# Fitting an antibody to a carrier domain, mutation by mutation

A protein surface that mixes greasy and polar groups poses a double problem: a binder must cover the hydrophobic side chains without stranding a charge or a hydrogen-bond donor away from water. The target here, the carrier domain of the L-2-aminoadipate reductase large subunit from Candida glabrata, offers such a surface, built mostly from helices.

Target sequence: SEFNQQEREIRDLWLECLPTKPTSISPEDSFFDLGGHSILATKMIFTVKKQLNVELPLGTIFKYPTIKAFAAEVSRLK

Starting antibody Fv: VH: EVKLVESGGGLVQPGGSLKLSCATSGFTLSDSVLYWVRQNSEKRLEWVAFIIGILGLTFYADIVKGRFTISRDNAKNTLYLQMSRLKSEDTAMYYCTRLKFDLDSTIPNHLYFEDWGQGTLVTVSA VL: DIQMTQTTSSLSASLGDRVTISCRASQDINKNLNWYQQKPDGTVKLLIFYSSTLESGVPSRFSGSGSGTDYSLTISNLEQEDIATYFCQQGLNERLTFGGGTKLEIL

Predicted structure:
Amino acid sequence: SEFNQQEREIRDLWLECLPTKPTSISPEDSFFDLGGHSILATKMIFTVKKQLNVELPLGTIFKYPTIKAFAAEVSRLK
Amino acid sequence: EVKLVESGGGLVQPGGSLKLSCATSGFTLSDSVLYWVRQNSEKRLEWVAFIIGILGLTFYADIVKGRFTISRDNAKNTLYLQMSRLKSEDTAMYYCTRLKFDLDSTIPNHLYFEDWGQGTLVTVSA
Amino acid sequence: DIQMTQTTSSLSASLGDRVTISCRASQDINKNLNWYQQKPDGTVKLLIFYSSTLESGVPSRFSGSGSGTDYSLTISNLEQEDIATYFCQQGLNERLTFGGGTKLEIL
């Protein structure tokens, strides 16, 4: 499949918070190209830390802005 | 009982510098998202700069990028705007504003200013 | 950036009247529209957020409506203290933009 398990968890969190729901979404899509922004990204990082129980650096989404890259980093830190 | 009190405005010549302060109370500055918003003589409001407190990340409107620096001192509960190479177009009332932002709530998808200071006037004139 | 337009720059009305102030966005902003009141002394306060939700402490004679690109603020039973300029602002993204304002004067 196009998404692994960690990527699906990240995708679902992003889809809930994005101001517009994209008609399609892939692992290579950037949070910021999908309508996210820096303030929302900040809240999303705290949501991920809480829901996925992972110690995530606060700048992670800015360094790894795609679902694929972000999910890979979350998996690495678990 | 949130308070935002700006100071440091005044008359300055083109090319000059000025540092604005915003004294804050009634909320945790380090966890907040704060903007400087200005109003020109035509009464138009525009955001100038903002800081995402928990990350220390700063952002600037294109027209001030490279000339203005937003910063804060969490121990003094004060937000700053350092303005350099001032132009006549920078003449405005400068407001310190606090965005609704709660780290403990669900992810917000709507942005609005809960609190505004009284403003401090900056006049850039030869 | 999203442009916000208030085509009426000033408006005159009598005490007790109902007035409606309009605001249009250059794109669908999905009710992410806020209203602020600026008094003559320059003080600004939030009136309404998310198109129609009243901020705490704001009198019920203020109401907001709209969706998509078209929004309005209605003030019923005008009072002297309502002399102010009213600004709309989109809250869809962090590059926040404001309408040009509508100045309300009471005859």

H: and L: mark the antibody's heavy and light chains, each numbered sequentially, and residues without a prefix belong to the target. Each step mutates the parent sequence, meaning the best design so far. All structures and binding changes are computed predictions, not measurements.

## Step 1: H:L55→F

Here H:L55→F sharply lowers predicted binding. The leucine, in CDR-H2, rests against T42, L58 and F62, whereas the variant cannot be placed reliably on the target. A rigid aromatic ring may be too bulky for this spot. Leucine stays.

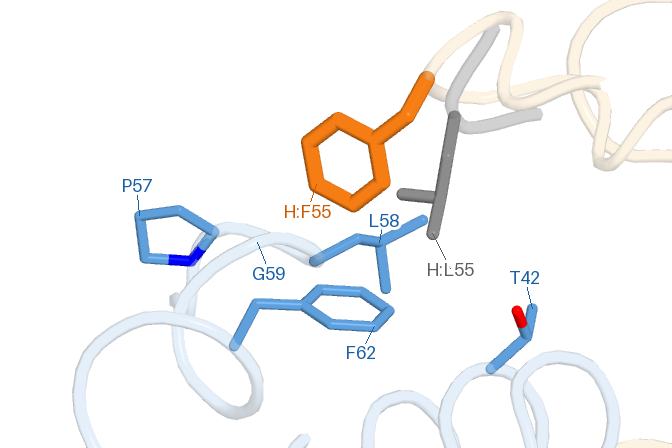
H:L55→F near T42, L58 and F62, with the old side chain gray, the new one orange and target residues blue. The close-ups each come from a single predicted structure, whose polar contacts are dashed; the text counts only contacts that most of the models share.

## Step 2: H:L99→I

In the calculation, H:L99→I appears to be roughly neutral. The CDR-H3 leucine touches I39, while isoleucine finds no consistent partner, suggesting that this particular contact contributes little. The parent sequence is unchanged.

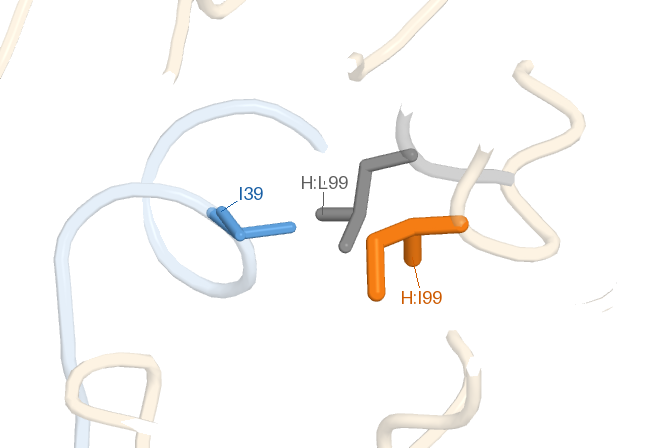
H:L99→I beside I39.

## Step 3: H:V33→P, H:I52→L and H:L103→Y

With H:V33→P, H:I52→L and H:L103→Y, the antibody is expected to bind far less readily. Originally, H:V33 in CDR-H1 meets I39, H:I52 in CDR-H2 covers S38, I39 and T42, and H:L103 in CDR-H3 meets F46. No dependable complex emerges, and the blame cannot be divided. All three are dropped.

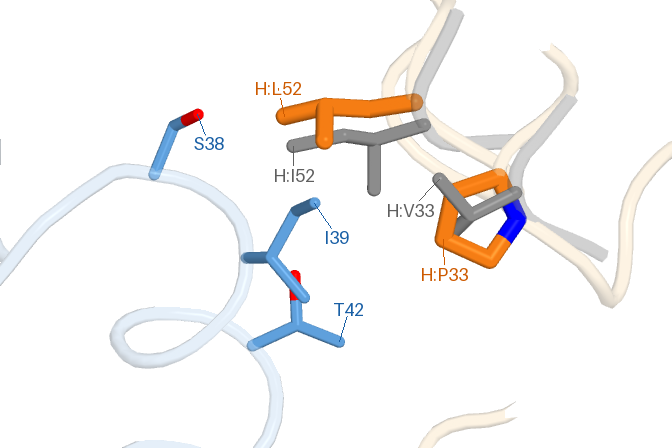
H:I52→L and H:V33→P around S38, I39 and T42.

## Step 4: H:L99→M

H:L99→M makes the modelled antibody bind much as before. Methionine, flexible and nonpolar, preserves the I39 contact. Together with step 2, this suggests tolerance for similarly sized hydrophobic residues. Leucine is retained.

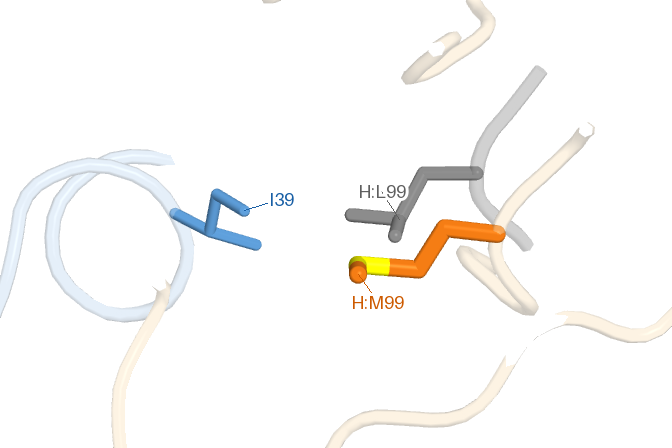
H:L99→M next to I39.

## Step 5: H:Y35→N

Here H:Y35→N greatly lowers computed binding. The CDR-H1 tyrosine lies against I39, and without it the antibody's placement becomes uncertain. Short, polar asparagine probably cannot cover that hydrophobic side chain as a ring does. Tyrosine stays.

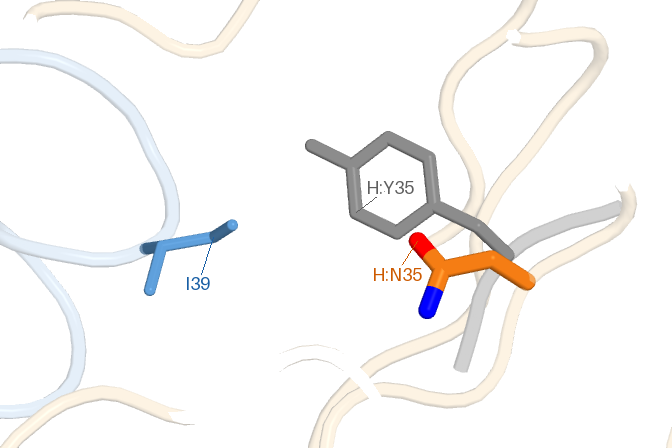
H:Y35→N near I39, overlaid on the parent's pose.

## Step 6: H:L55→I

By prediction, H:L55→I appears to boost binding. Isoleucine keeps T42 and L58 but gives up F62, so the contacts alone do not explain the gain. Branching closer to the backbone may suit the loop's shape. H:I55 joins the parent sequence.

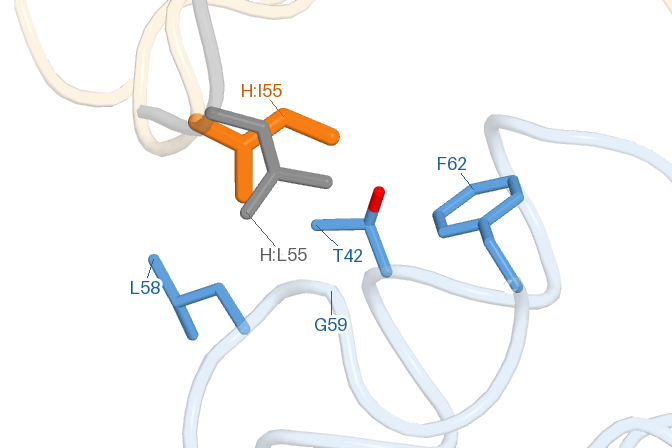
H:L55→I among T42, L58 and F62.

## Step 7: H:I55→V, H:F101→E and H:L103→I

Carrying H:I55→V, H:F101→E and H:L103→I, the antibody is predicted to bind much less readily. The parent residues touch T42 and L58, I39 and T42, and F46, respectively; the variant has no trustworthy placement. A carboxylate beside I39 could be costly, but its effect is not isolated. None is kept.

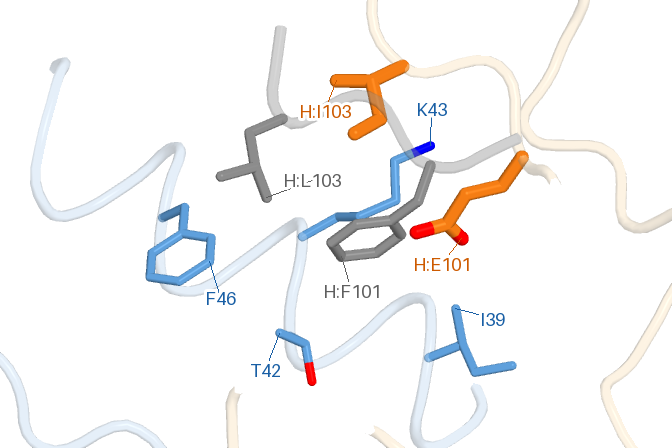
H:F101→E and H:L103→I with I39, T42, K43 and F46.

## Step 8: H:F101→A

H:F101→A makes the modelled antibody bind far worse. The CDR-H3 ring covers I39 and T42, while alanine holds no lasting contact, and H:L103 loses F46 too. The ring may therefore both bury target surface and brace its own loop. Phenylalanine remains.

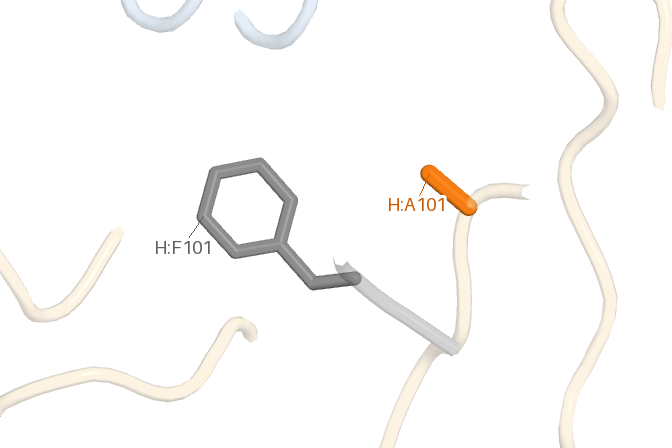
H:F101→A, with the parent overlaid on the new pose and no target residue near enough to draw.

## Step 9: H:I52→L, H:L99→R and H:L103→F

Here H:I52→L, H:L99→R and H:L103→F steeply lower expected binding. The old residues together touch S38, I39, T42 and F46, and the new complex is poorly defined. Arginine's charge may suit I39 badly, although either reshaped hydrophobic residue could also be responsible. The set is discarded.

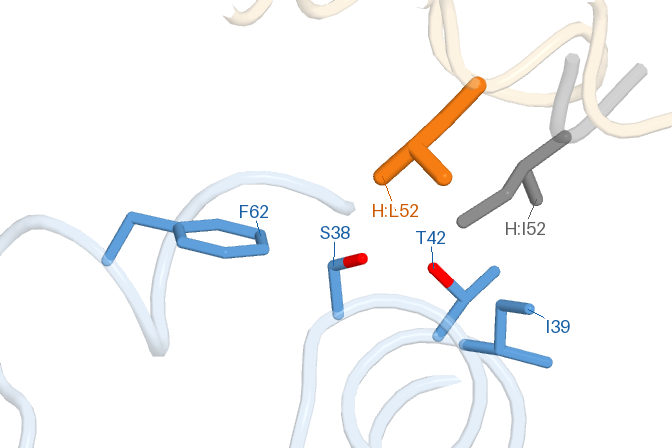
H:I52→L near S38, I39 and T42.

## Step 10: H:N109→F

In the calculation, H:N109→F appears to compromise binding severely. In the current parent sequence, this CDR-H3 asparagine hydrogen-bonds to the backbone of E16 and C17 and touches C17 and L40. Phenylalanine cannot form those bonds and may be too large; the variant's position is unresolved. It is not adopted.

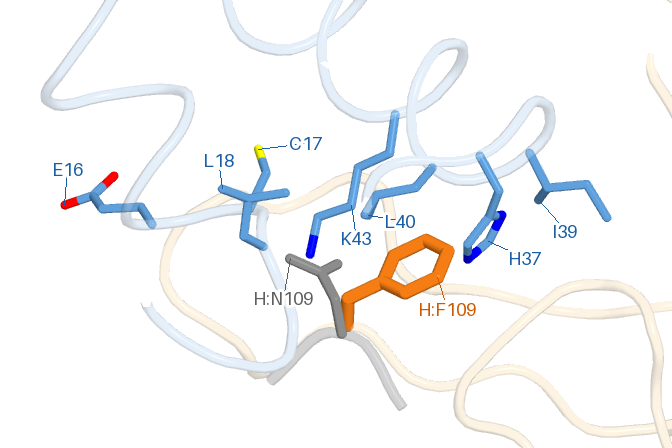
H:N109→F among E16, C17, L40 and K43.

## Step 11: H:S105→G

With H:S105→G, the antibody is expected to bind far less readily. The serine only grazes K43, which hardly explains why the variant lacks a reliable placement. Glycine may make CDR-H3 too flexible. Serine stays.

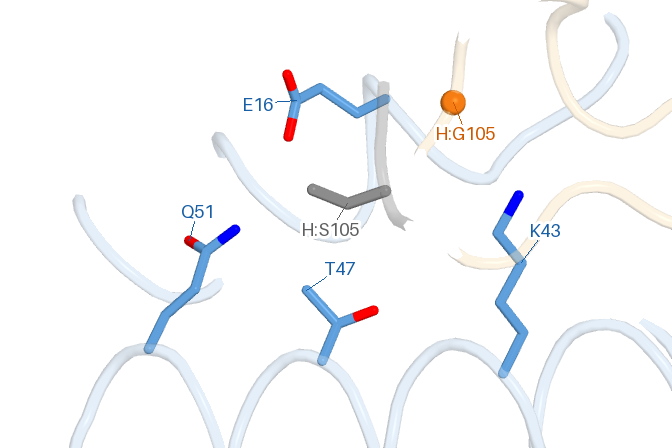
H:S105→G near E16, K43 and T47, overlaid on the parent's pose.

## Step 12: H:I107→F, H:N109→S and H:L111→K

H:I107→F, H:N109→S and H:L111→K make predicted binding much worse. In the parent's CDR-H3, H:I107 brushes K43, H:N109 bonds to the E16 and C17 backbone, and H:L111 leans on H37. Bulk, reach and charge change together, leaving no well-defined complex and no single culprit. All are dropped.

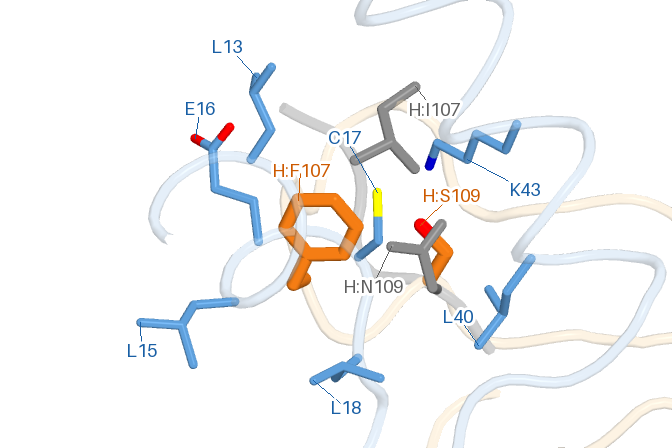
H:N109→S and H:I107→F near L13, E16, C17 and K43, overlaid on the parent's pose.

## Step 13: L:N30→Y

Here L:N30→Y raises predicted binding. This CDR-L1 position trades a hydrogen bond to the P19 backbone for packing against T20. Elsewhere, H:P108 gains contact with E16 and H:D102 loses its backbone bond to K43. Covering the target loop with a ring may be worth more than a bond that water can replace. H:I55 and L:Y30 both go forward.

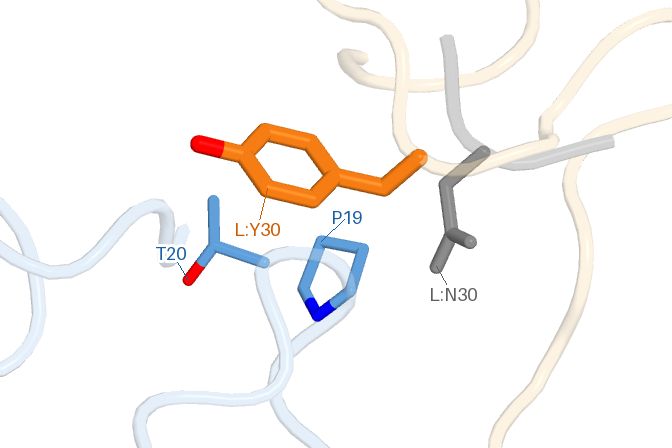
L:N30→Y beside P19 and T20.

## Step 14: H:L57→Q, H:T106→P and H:N109→L

As computed, H:L57→Q, H:T106→P and H:N109→L appear to boost binding. Neither H:L57 nor H:Q57, in CDR-H2, engages the target consistently. In CDR-H3, H:T106 skims E16, T47 and Q51, while proline skims K43. H:N109, which by now rests against K43, gives way to a leucine reaching I39 and L40.

K43 gains hydrogen bonds from H:S105 and the backbones of H:D102 and H:L103, but loses its bond to the H:I107 backbone. H:I55 also releases T42, and H:P108 releases E16. Proline may set the loop's shape, and leucine may fit where phenylalanine does not, but credit belongs to the group. All three enter the parent sequence.

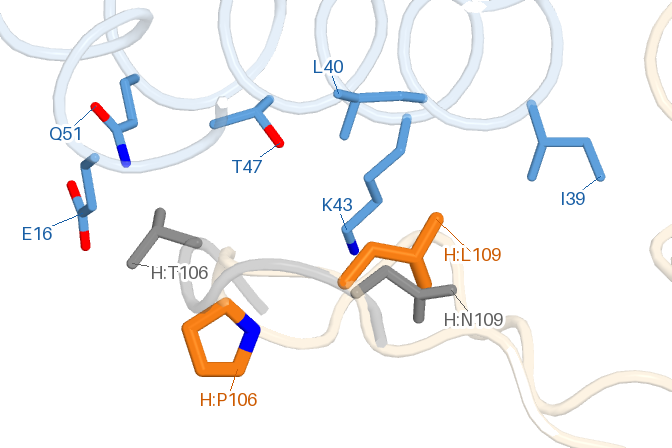
H:N109→L and H:T106→P around E16, I39, L40 and K43.

## Step 15: H:D102→Y

With H:D102→Y, the antibody is predicted to bind far less readily. This CDR-H3 aspartate bonds to K43 through its backbone, which tyrosine shares, yet the variant's placement is uncertain. The small, acidic side chain may support the loop or complement the lysine's charge. Aspartate stays.

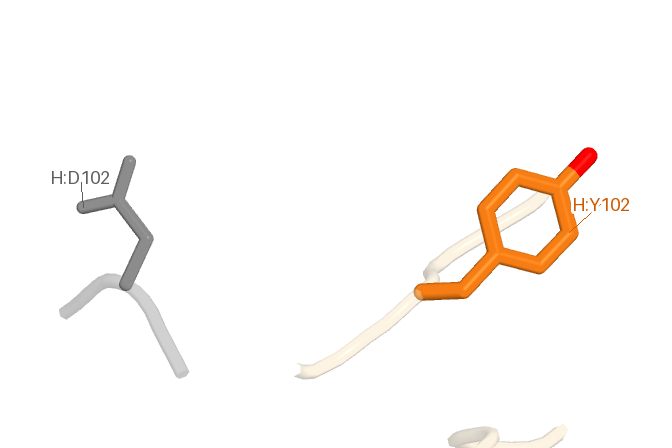
H:D102→Y overlaid on the parent's pose, with no target residue near enough to draw.

## Step 16: H:I55→T, H:S105→T and L:E94→L

H:I55→T, H:S105→T and L:E94→L make the modelled antibody bind much worse. H:I55 touches L58, H:S105 bonds to K43, and L:E94 in CDR-L3 hydrogen-bonds to H37 and the backbone of S38 and I39. No credible complex remains. Glutamate probably caps the start of that helix, which leucine cannot do, though the other mutations may contribute. None is retained.

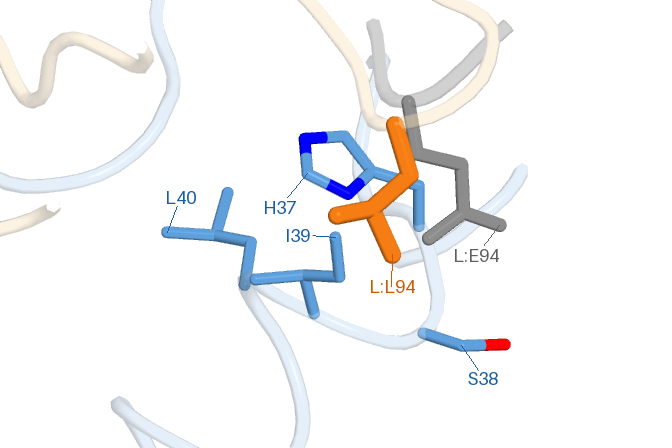
L:E94→L near H37, S38 and I39, overlaid on the parent's pose.

## Step 17: H:V33→I, H:Y35→N and L:N93→S

Here H:V33→I, H:Y35→N and L:N93→S strongly lower computed binding. Both heavy-chain residues originally flank I39, while L:N93 in CDR-L3 just reaches H37. The variant's contacts are unresolved. Given step 5, losing the tyrosine could be explanation enough. The parent sequence stands.

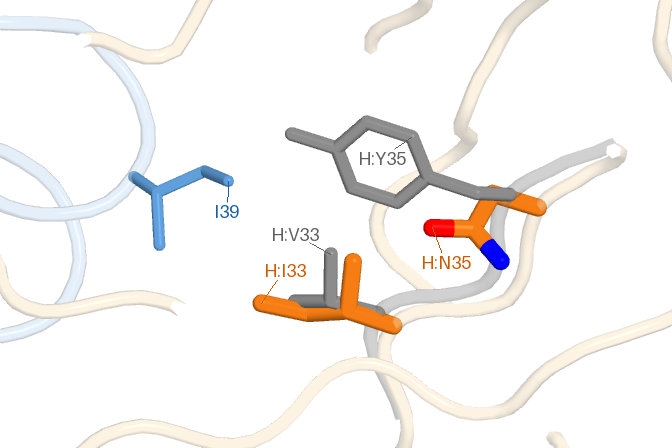
H:V33→I and H:Y35→N beside I39, overlaid on the parent's pose.

## Step 18: H:I52→Q, L:L92→D and L:N93→A

By prediction, H:I52→Q, L:L92→D and L:N93→A appear to compromise binding heavily. H:I52 covers S38, I39 and T42, L:L92 in CDR-L3 meets P19, and L:N93 brushes H37. The variant has no dependable placement, perhaps because nonpolar packing residues become polar or charged. These mutations are set aside.

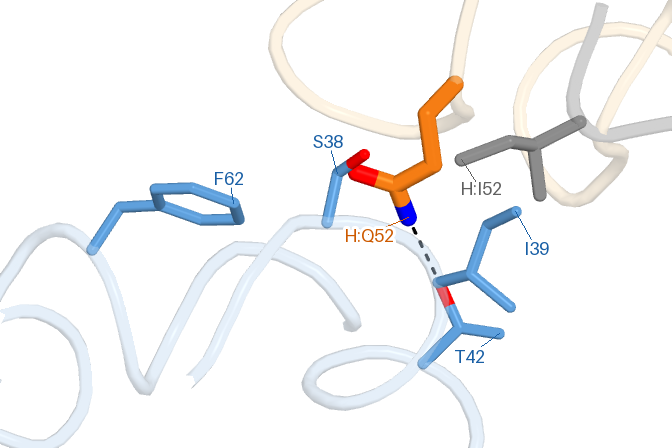
H:I52→Q near S38, I39 and T42.

## The resulting design

The best design comes from step 14 and carries H:L55→I, H:L57→Q, H:T106→P, H:N109→L and L:N30→Y. It is predicted to bind far better than the starting antibody, with a confidently modelled interface.

Final sequence: VH: EVKLVESGGGLVQPGGSLKLSCATSGFTLSDSVLYWVRQNSEKRLEWVAFIIGIIGQTFYADIVKGRFTISRDNAKNTLYLQMSRLKSEDTAMYYCTRLKFDLDSPIPLHLYFEDWGQGTLVTVSA VL: DIQMTQTTSSLSASLGDRVTISCRASQDIYKNLNWYQQKPDGTVKLLIFYSSTLESGVPSRFSGSGSGTDYSLTISNLEQEDIATYFCQQGLNERLTFGGGTKLEIL

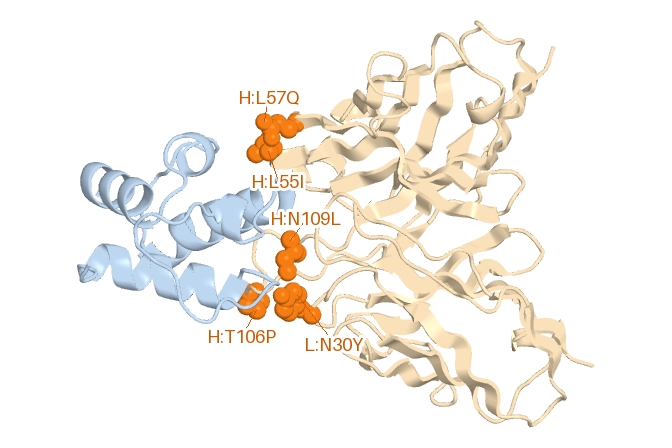
The final complex, with the target pale blue, the antibody pale orange and side chains that differ from the start as orange spheres.

## What this target wants

The predictions favor a hydrophobic enclosure around I39. The rings of H:Y35 and H:F101 have the clearest support, joined by H:V33, H:F50, H:I52, H:L109 and the more tolerant H:L99. Further out, aliphatic H:I54 and H:L103 meet F46, H:I55 meets L58, and aromatic L:Y30 covers T20.

They also favor well-placed polar partners: L:E94 for H37 and the adjoining helix backbone, and H:S105 with the CDR-H3 backbone for K43. They argue against shrinking the central rings, putting phenylalanine at H:55 or H:109, and introducing glycine at H:105 or tyrosine at H:102. Adding charge at hydrophobic contacts also looks unfavorable, although that evidence comes only from combined mutations.